The target is acyl carrier protein, a small helical protein that carries growing acyl chains between enzymes.

Target sequence: MPETIEERVLKVIAKTQRIPVETVTPQSSFEELGIDSMDSINILFDLESEFEVEIDDEQARHIRYVHEMIAGVTKLLEAKEKASQES

The binder is a nanobody, numbered sequentially along its chain and not by an antibody scheme.

Starting design: QVQLVESGGGLVQAGGSLRLSCTASGYTGGFRIMAWYRQAPGKERELVAAINSNGRAWYADSVKGRFTISRDNTKNTVSLQMDSLKPEDTAVYYCNAVTESRGGYGYDHFWGQGTQVTVSS

Folding the sequences together gives this model.
Amino acid sequence: MPETIEERVLKVIAKTQRIPVETVTPQSSFEELGIDSMDSINILFDLESEFEVEIDDEQARHIRYVHEMIAGVTKLLEAKEKASQES
Amino acid sequence: QVQLVESGGGLVQAGGSLRLSCTASGYTGGFRIMAWYRQAPGKERELVAAINSNGRAWYADSVKGRFTISRDNTKNTVSLQMDSLKPEDTAVYYCNAVTESRGGYGYDHFWGQGTQVTVSS
């Protein structure tokens, strides 16, 4: 059964942070999860590998909440799909 | 014992270049991330650049385009090439290496003692 984008992002964050996946929700803040600047970069790198996308470092720098990461990945994947439909 | 030793700091005129190097010893398992931080007087320590084991690099906006991070995984060495240096780059630069904690949770961070970089106008 295919996982949603949200489910996959939550799993990447949990795996990267080495914490239980059930503790990570879309409403979680990076502060409450203990995610510092280095952790954020680590998660960014793992998301790029998971979804085979390039995430702009500048856009990612200001993310504070898990739902913002989910939205960003979703937008990148939608742009990828639209580009393939037009070619 | 894991030990990180920085080298390459010093005094340089604005517009000049320096290359920092850091070698980790006492650990054979490799590091997930190696990084450079810096701390200027009266400021908090800030992450300057980071590089993972696959060579994917990240840079703070203030140094992007001027600094280049690289690593040699076989020697556990990370380097920071600093070009077009500005007086605001003056700081103590610290090497950081990150491993997975033994026991399965969290990460261990190892730090060097720092090397002074001073950029005169």

The site is mostly helical. The target's Met38, Ile41 and Phe45 form a hydrophobic patch, bordered by its polar Thr16 and Asn42, acidic Asp46, Glu48 and Asp57, and basic Arg18 and Arg61. Below, residues belong to the binder unless attributed to the target. Every structure and every effect on binding here is computed, not measured. Each variant is made from the working design, the best so far, and compared with it.

Problem: Can I order R32A/Y107F without worrying about losing binding?

Solution: No, predicted binding drops sharply. In CDR1, Arg32 hydrogen-bonds to target Asn42 and forms a salt bridge with target Asp46. In CDR3, Tyr107 rests on target Thr16 and hydrogen-bonds to its backbone. The variant has no reliable pose. Both edits remove polar groups, so either could be responsible.

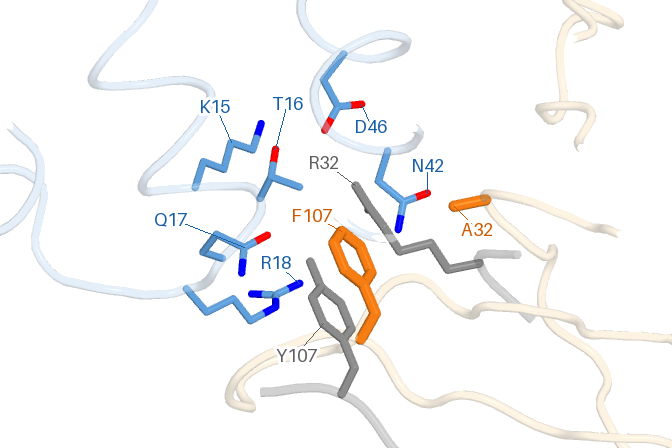
R32A/Y107F near target Thr16, Asn42 and Asp46, with old side chains gray, new ones orange and target residues blue. Each close-up shows one of several predicted models, with close polar atoms joined by dashes; a bond that most other predictions lack is treated as absent in the text.

Problem: Could R56I/W58Y strengthen the binder's hold on the target?

Solution: No, it likely weakens it greatly. In CDR2, Arg56 lies against target Phe45 and pairs with target Glu48 and Asp57, while Trp58 covers target Ile41, Phe45, Asp57 and Arg61. No convincing complex emerges. Isoleucine cannot form salt bridges and tyrosine offers a smaller ring, and both may matter.

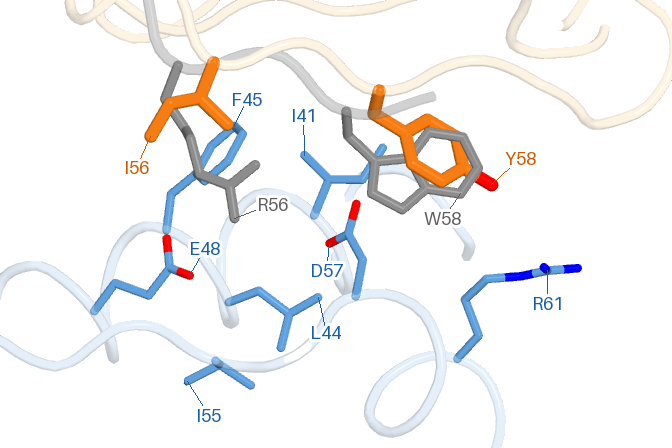
R56I/W58Y near target Ile41, Phe45, Glu48 and Asp57.

Problem: Following R32V/A57R/W58E, how does the binder compare with the working design?

Solution: It is predicted to bind far worse, and its placement is uncertain. Ala57 only grazes the target, but valine gives up the polar bonds of Arg32. Glutamate replaces Trp58 with a negative charge beside a hydrophobic patch and target Asp57, plausibly a poor match.

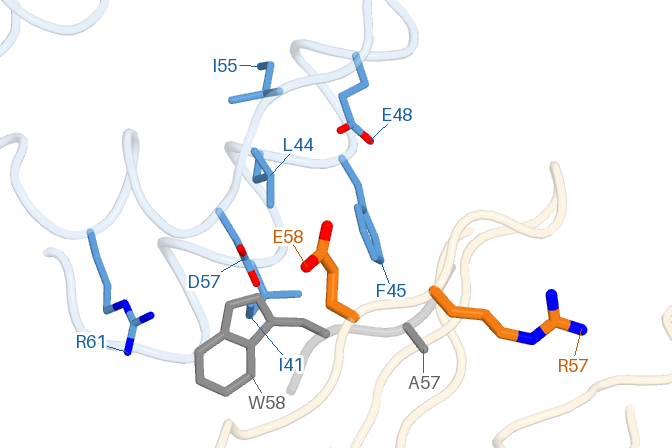
A57R/W58E near target Ile41, Phe45, Asp57 and Arg61.

Problem: Should I expect R56Q/Y105F to boost binding?

Solution: No, expect a decline, with no dependable pose to inspect. Tyr105 in CDR3 merely brushes target Arg18. The likelier cause is Gln56, which is polar but lacks the charge that paired Arg56 with target Glu48 and Asp57.

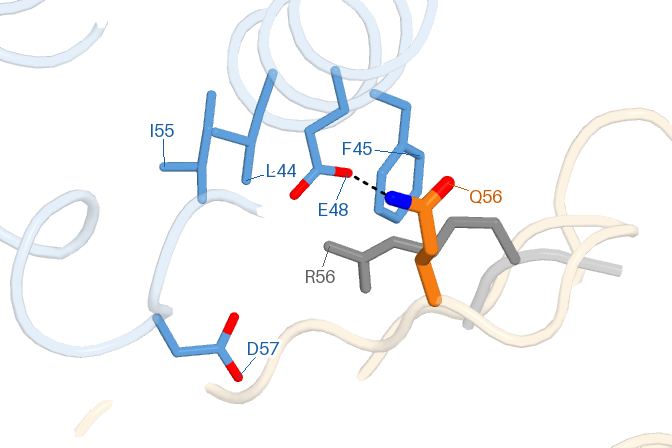
R56Q near target Phe45, Glu48 and Asp57.

Problem: Does R32H/G106S/H109Q give better affinity than the working design has?

Solution: Yes, predicted affinity is much better, and this becomes the working design. His32 hydrogen-bonds to target Asn42 and Asp46, giving up the salt bridge. Ser106 leans on target Arg18, which glycine hardly reached, and position 109 makes no lasting contact before or after.

Elsewhere in CDR3, the Gly104 backbone bonds to target Lys15 and Asp108 pairs with target Arg18, although framework Tyr37 leaves target Met38. Tyr107 now sits against target Lys15, Thr16 and Asn42, and hydrogen-bonds to target Asp46 and, through its backbone, target Arg18. A better seated CDR3 may explain the gain, but no single edit can be credited.

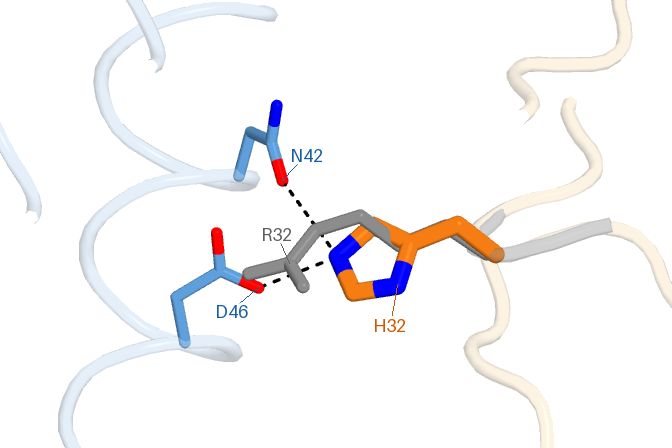
R32H near target Asn42 and Asp46, with the old binder laid onto the new pose.

Problem: Which way does H32K/Y105D shift affinity?

Solution: Downward; affinity likely drops. Lys32 bonds to target Asn42 and restores a salt bridge with target Asp46, while position 105 stays peripheral. However, Glu100, Gly104 and Tyr107 all lose their contacts with target Lys15, which may outweigh the new charge pair.

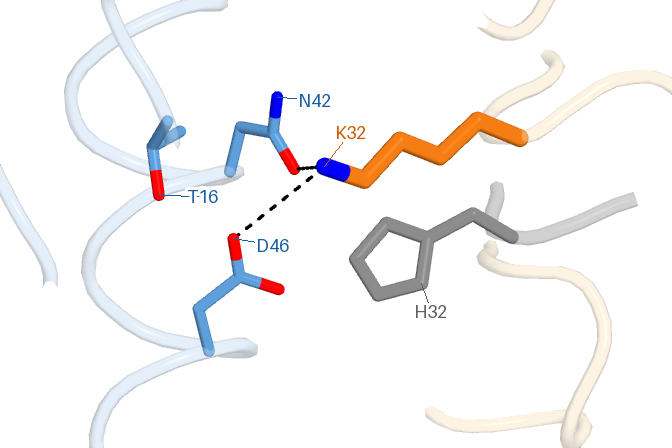
H32K near target Thr16, Asn42 and Asp46.

Problem: Can I order G104D/Y107L without risking binding?

Solution: No, a steep drop is predicted, and the pose is unresolved. Gly104 contacts the target through its backbone, which aspartate also has. Leucine lacks the ring and hydroxyl with which Tyr107 spans target Lys15 to Asp46, making it the stronger suspect.

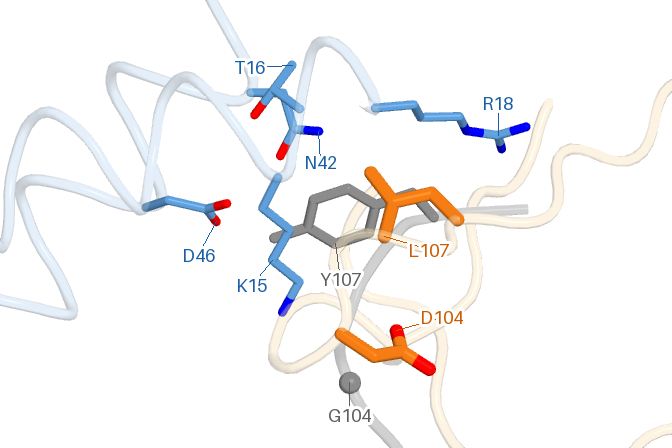
G104D/Y107L near target Lys15, Thr16, Asn42 and Asp46, with the variant laid onto the earlier pose.

Problem: Could H32R/S101T/S106G boost binding?

Solution: No, it likely reduces it. Arg32 regains its salt bridge with target Asp46, Thr101 only skims target Arg18, and Gly106 no longer rests on that arginine. Framework Tyr37 returns to target Met38, but CDR3 again lets go of target Lys15. Two of these edits are reversions, suggesting that His32, Ser106 or both help seat the loop.

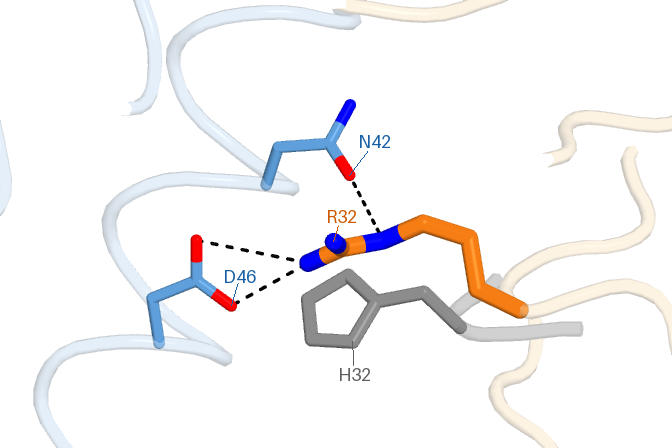
H32R near target Asn42 and Asp46.

Problem: Following A50I/Y107E, how does the binder compare with the working design?

Solution: Its modelled binding is far worse, without a trustworthy pose. Ala50 in CDR2 lies just within reach of target Ile41 and Phe45, where isoleucine may crowd. Glutamate removes the Tyr107 ring and could repel target Asp46.

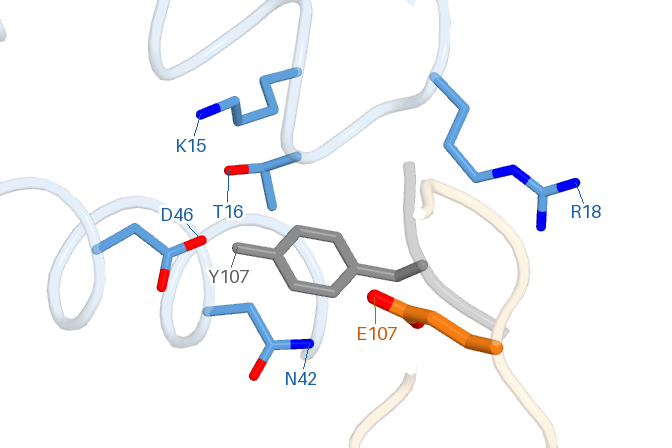
Y107E near target Lys15, Thr16, Arg18, Asn42 and Asp46.

Problem: Should I expect A50V/N52G to boost binding?

Solution: No, expect a decline. Val50 makes fuller contact than alanine, reaching target Met38, Ile41 and Phe45. But Gly52 gives up most of the contact Asn52 had with target Phe45, and CDR3 loses its hold on target Lys15. Extra bulk here may shift the binder at the expense of that loop.

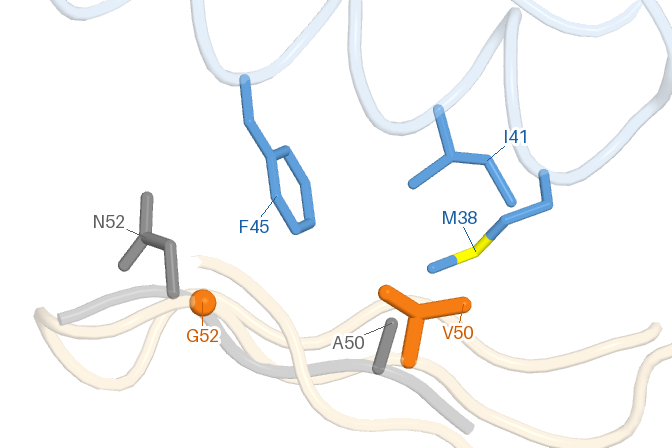
A50V/N52G near target Met38, Ile41 and Phe45.

Problem: Does N96D/G104L give better affinity than the working design has?

Solution: No, predicted affinity is far poorer, and no clear pose forms. Asn96, at the base of CDR3, lies at the fringe of target Met38, where a charge may be unwelcome. Leu104 could in principle keep the backbone bond to target Lys15, so the old contacts do not settle the cause.

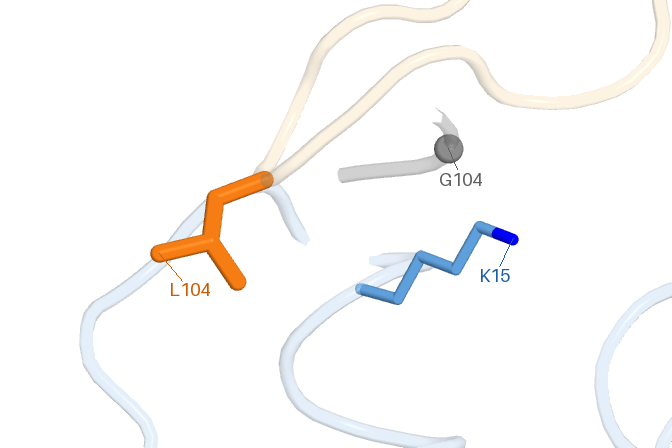
G104L near target Lys15, with the variant laid onto the earlier pose.

Problem: Which way does N96S/Y105L shift affinity?

Solution: Upward; affinity likely rises, and both edits enter the working design. Ser96 loses the faint contact with target Met38, and Leu105 brushes target Lys15 just as tyrosine did. The contacts do not explain the gain.

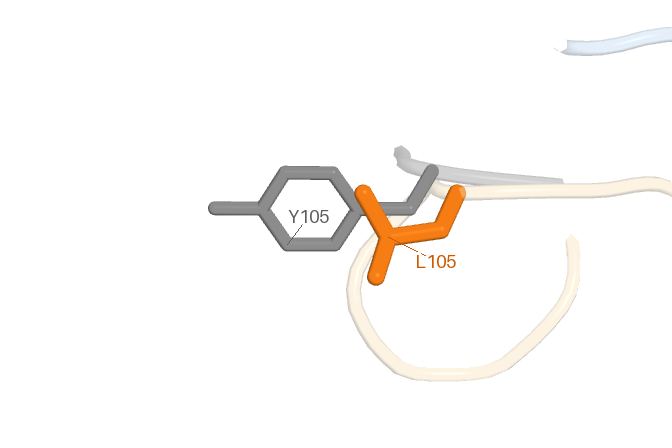
Y105L, with no target residue close enough to be drawn.

Problem: Can I order R56H/A57N without worrying about losing binding?

Solution: No, binding likely falls a long way, and the model cannot place the binder reliably. Besides its salt bridges and contact with target Phe45, Arg56 now bonds to the backbone of target Ile55. Histidine is shorter and mostly neutral, so probably cannot do the same, though replacing the marginal Ala57 may contribute.

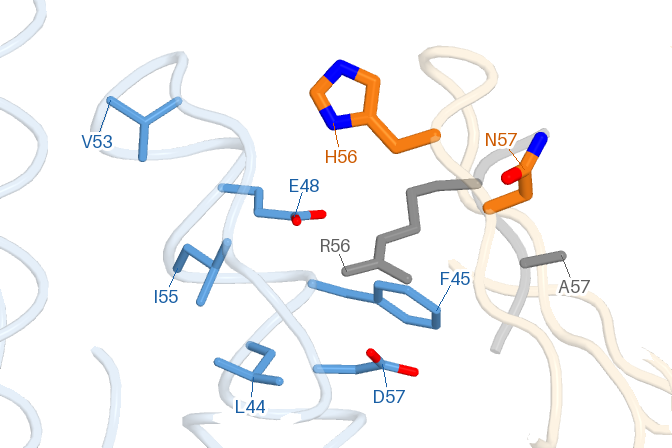
R56H/A57N near target Phe45, Glu48, Ile55 and Asp57.

Problem: Could S96I/G103S strengthen the binder's hold on the target?

Solution: Yes, it likely does, and both edits are carried forward. Neither CDR3 position touches the target consistently, before or after, but framework Tyr37 regains target Met38. The effect may be indirect, through the loop's shape or support.

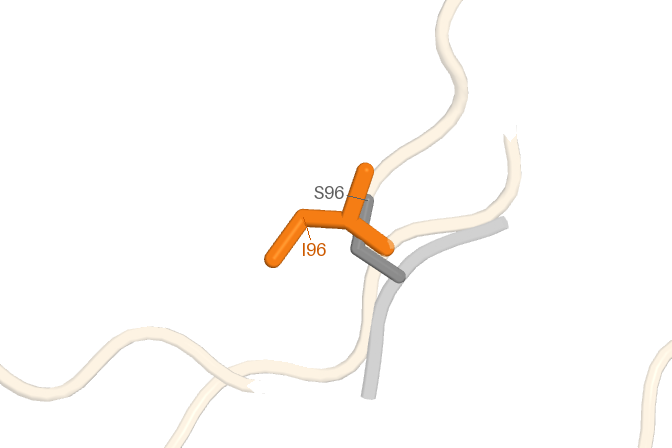
S96I, with no target residue close enough to be drawn.

Problem: Following H32Y/L105D, how does the binder compare with the working design?

Solution: It is predicted to bind comparably, so the working design stays. Tyr32 lies against target Asp46 and bonds to its side chain and backbone, perhaps offsetting the lost bond to target Asn42. Asp105, like leucine, only grazes target Lys15, and Ala35 slips off target Met38.

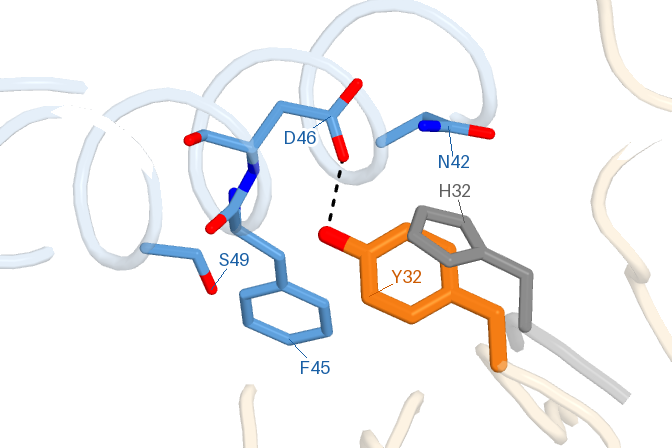
H32Y near target Asn42, Phe45, Asp46 and Ser49.

Problem: Should I expect N54D/Y107D to boost binding?

Solution: No, expect a large decline. Asn54 in CDR2 had only a glancing contact with target Ser49, which aspartate loses. Asp107 keeps none of the tyrosine's contacts, and neighboring CDR3 residues release target Lys15 and Arg18. This suggests that Tyr107 anchors the loop.

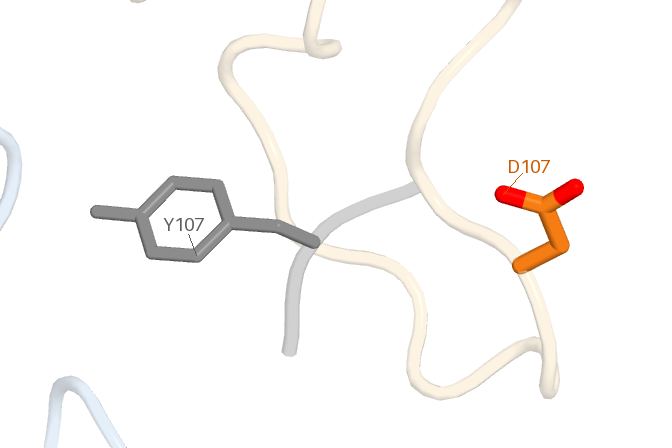
Y107D, with the old binder laid onto the new pose and no target residue close enough to be drawn.

Problem: Does G104R/L105I give better affinity than the working design has?

Solution: No, predicted affinity is about equal, and the edits are not kept. Arg104 preserves the backbone bond to target Lys15, and Ile105 stays at the margin. Glycine therefore seems dispensable at 104, pointing toward the partner edits in the earlier variants there.

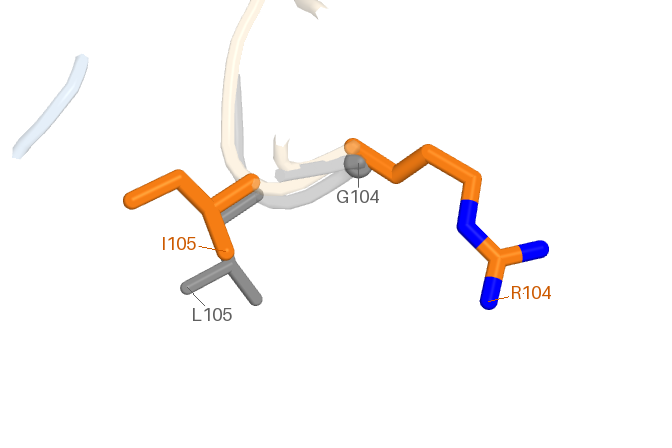
G104R/L105I, with no target residue close enough to be drawn.

Problem: Which way does A50W/I51V/Y107N shift affinity?

Solution: Downward; affinity likely drops steeply, and the pose is uncertain. Ala50 now sits against target Phe45, probably leaving little room for tryptophan, while Ile51 scarcely meets it. Asn107 can hydrogen-bond but lacks tyrosine's reach and flat surface.

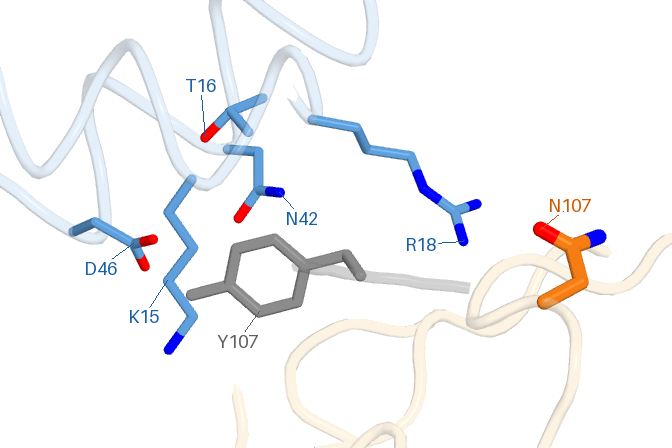
Y107N near target Lys15, Thr16, Asn42 and Asp46, with the variant laid onto the earlier pose.

Problem: Can I order Y107R/D108E without risking binding?

Solution: No, a large loss is predicted. Arg107 forms a salt bridge with target Asp46 but keeps none of the tyrosine's other contacts. Glu108, despite its unchanged charge, loses target Arg18. His32 also releases target Asn42, and Ile33 and Ala35 leave target Met38. The new charge pair seems a poor exchange for that network.

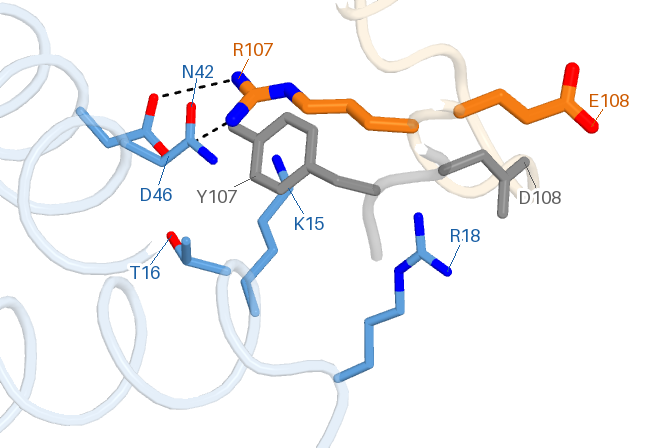
Y107R/D108E near target Lys15, Arg18, Asn42 and Asp46.

The best design overall carries R32H/N96I/G103S/Y105L/G106S/H109Q. It has a confidently modelled interface and is predicted to bind far better than the start.

Final design: QVQLVESGGGLVQAGGSLRLSCTASGYTGGFHIMAWYRQAPGKERELVAAINSNGRAWYADSVKGRFTISRDNTKNTVSLQMDSLKPEDTAVYYCIAVTESRSGLSYDQFWGQGTQVTVSS

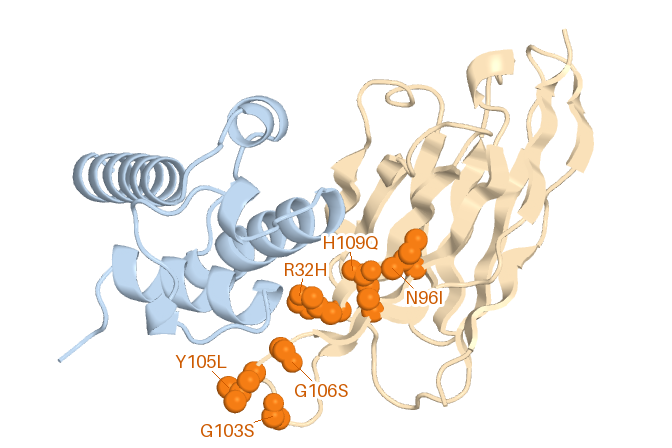
The final complex, with the target pale blue, the binder pale orange and side chains that differ from the start as orange spheres.

The predictions favor covering the target's Met38, Ile41 and Phe45 with Ile33, Ala35, Tyr37, Leu47, a small Ala50, Asn52 and the broad ring of Trp58. They favor a long, positive Arg56 for target Glu48 and Asp57. At 32, facing target Asn42 and Asp46, a hydrogen-bonding ring such as histidine or tyrosine appears preferable to arginine or lysine.

In CDR3, they favor Tyr107, whose ring and hydroxyl link the target's Lys15 and Thr16 to its Asn42 and Asp46. Around it, Glu100 and the backbone at 104 hold target Lys15, while Ser106 and Asp108 hold target Arg18. Side chains at 104 and 105 look more forgiving, and Ile96 with Ser103 may help indirectly.

They argue against replacing Arg56, Trp58 or Tyr107, enlarging Ala50, or gaining a salt bridge at the cost of CDR3's grip, with the caution that each such edit was tested alongside others.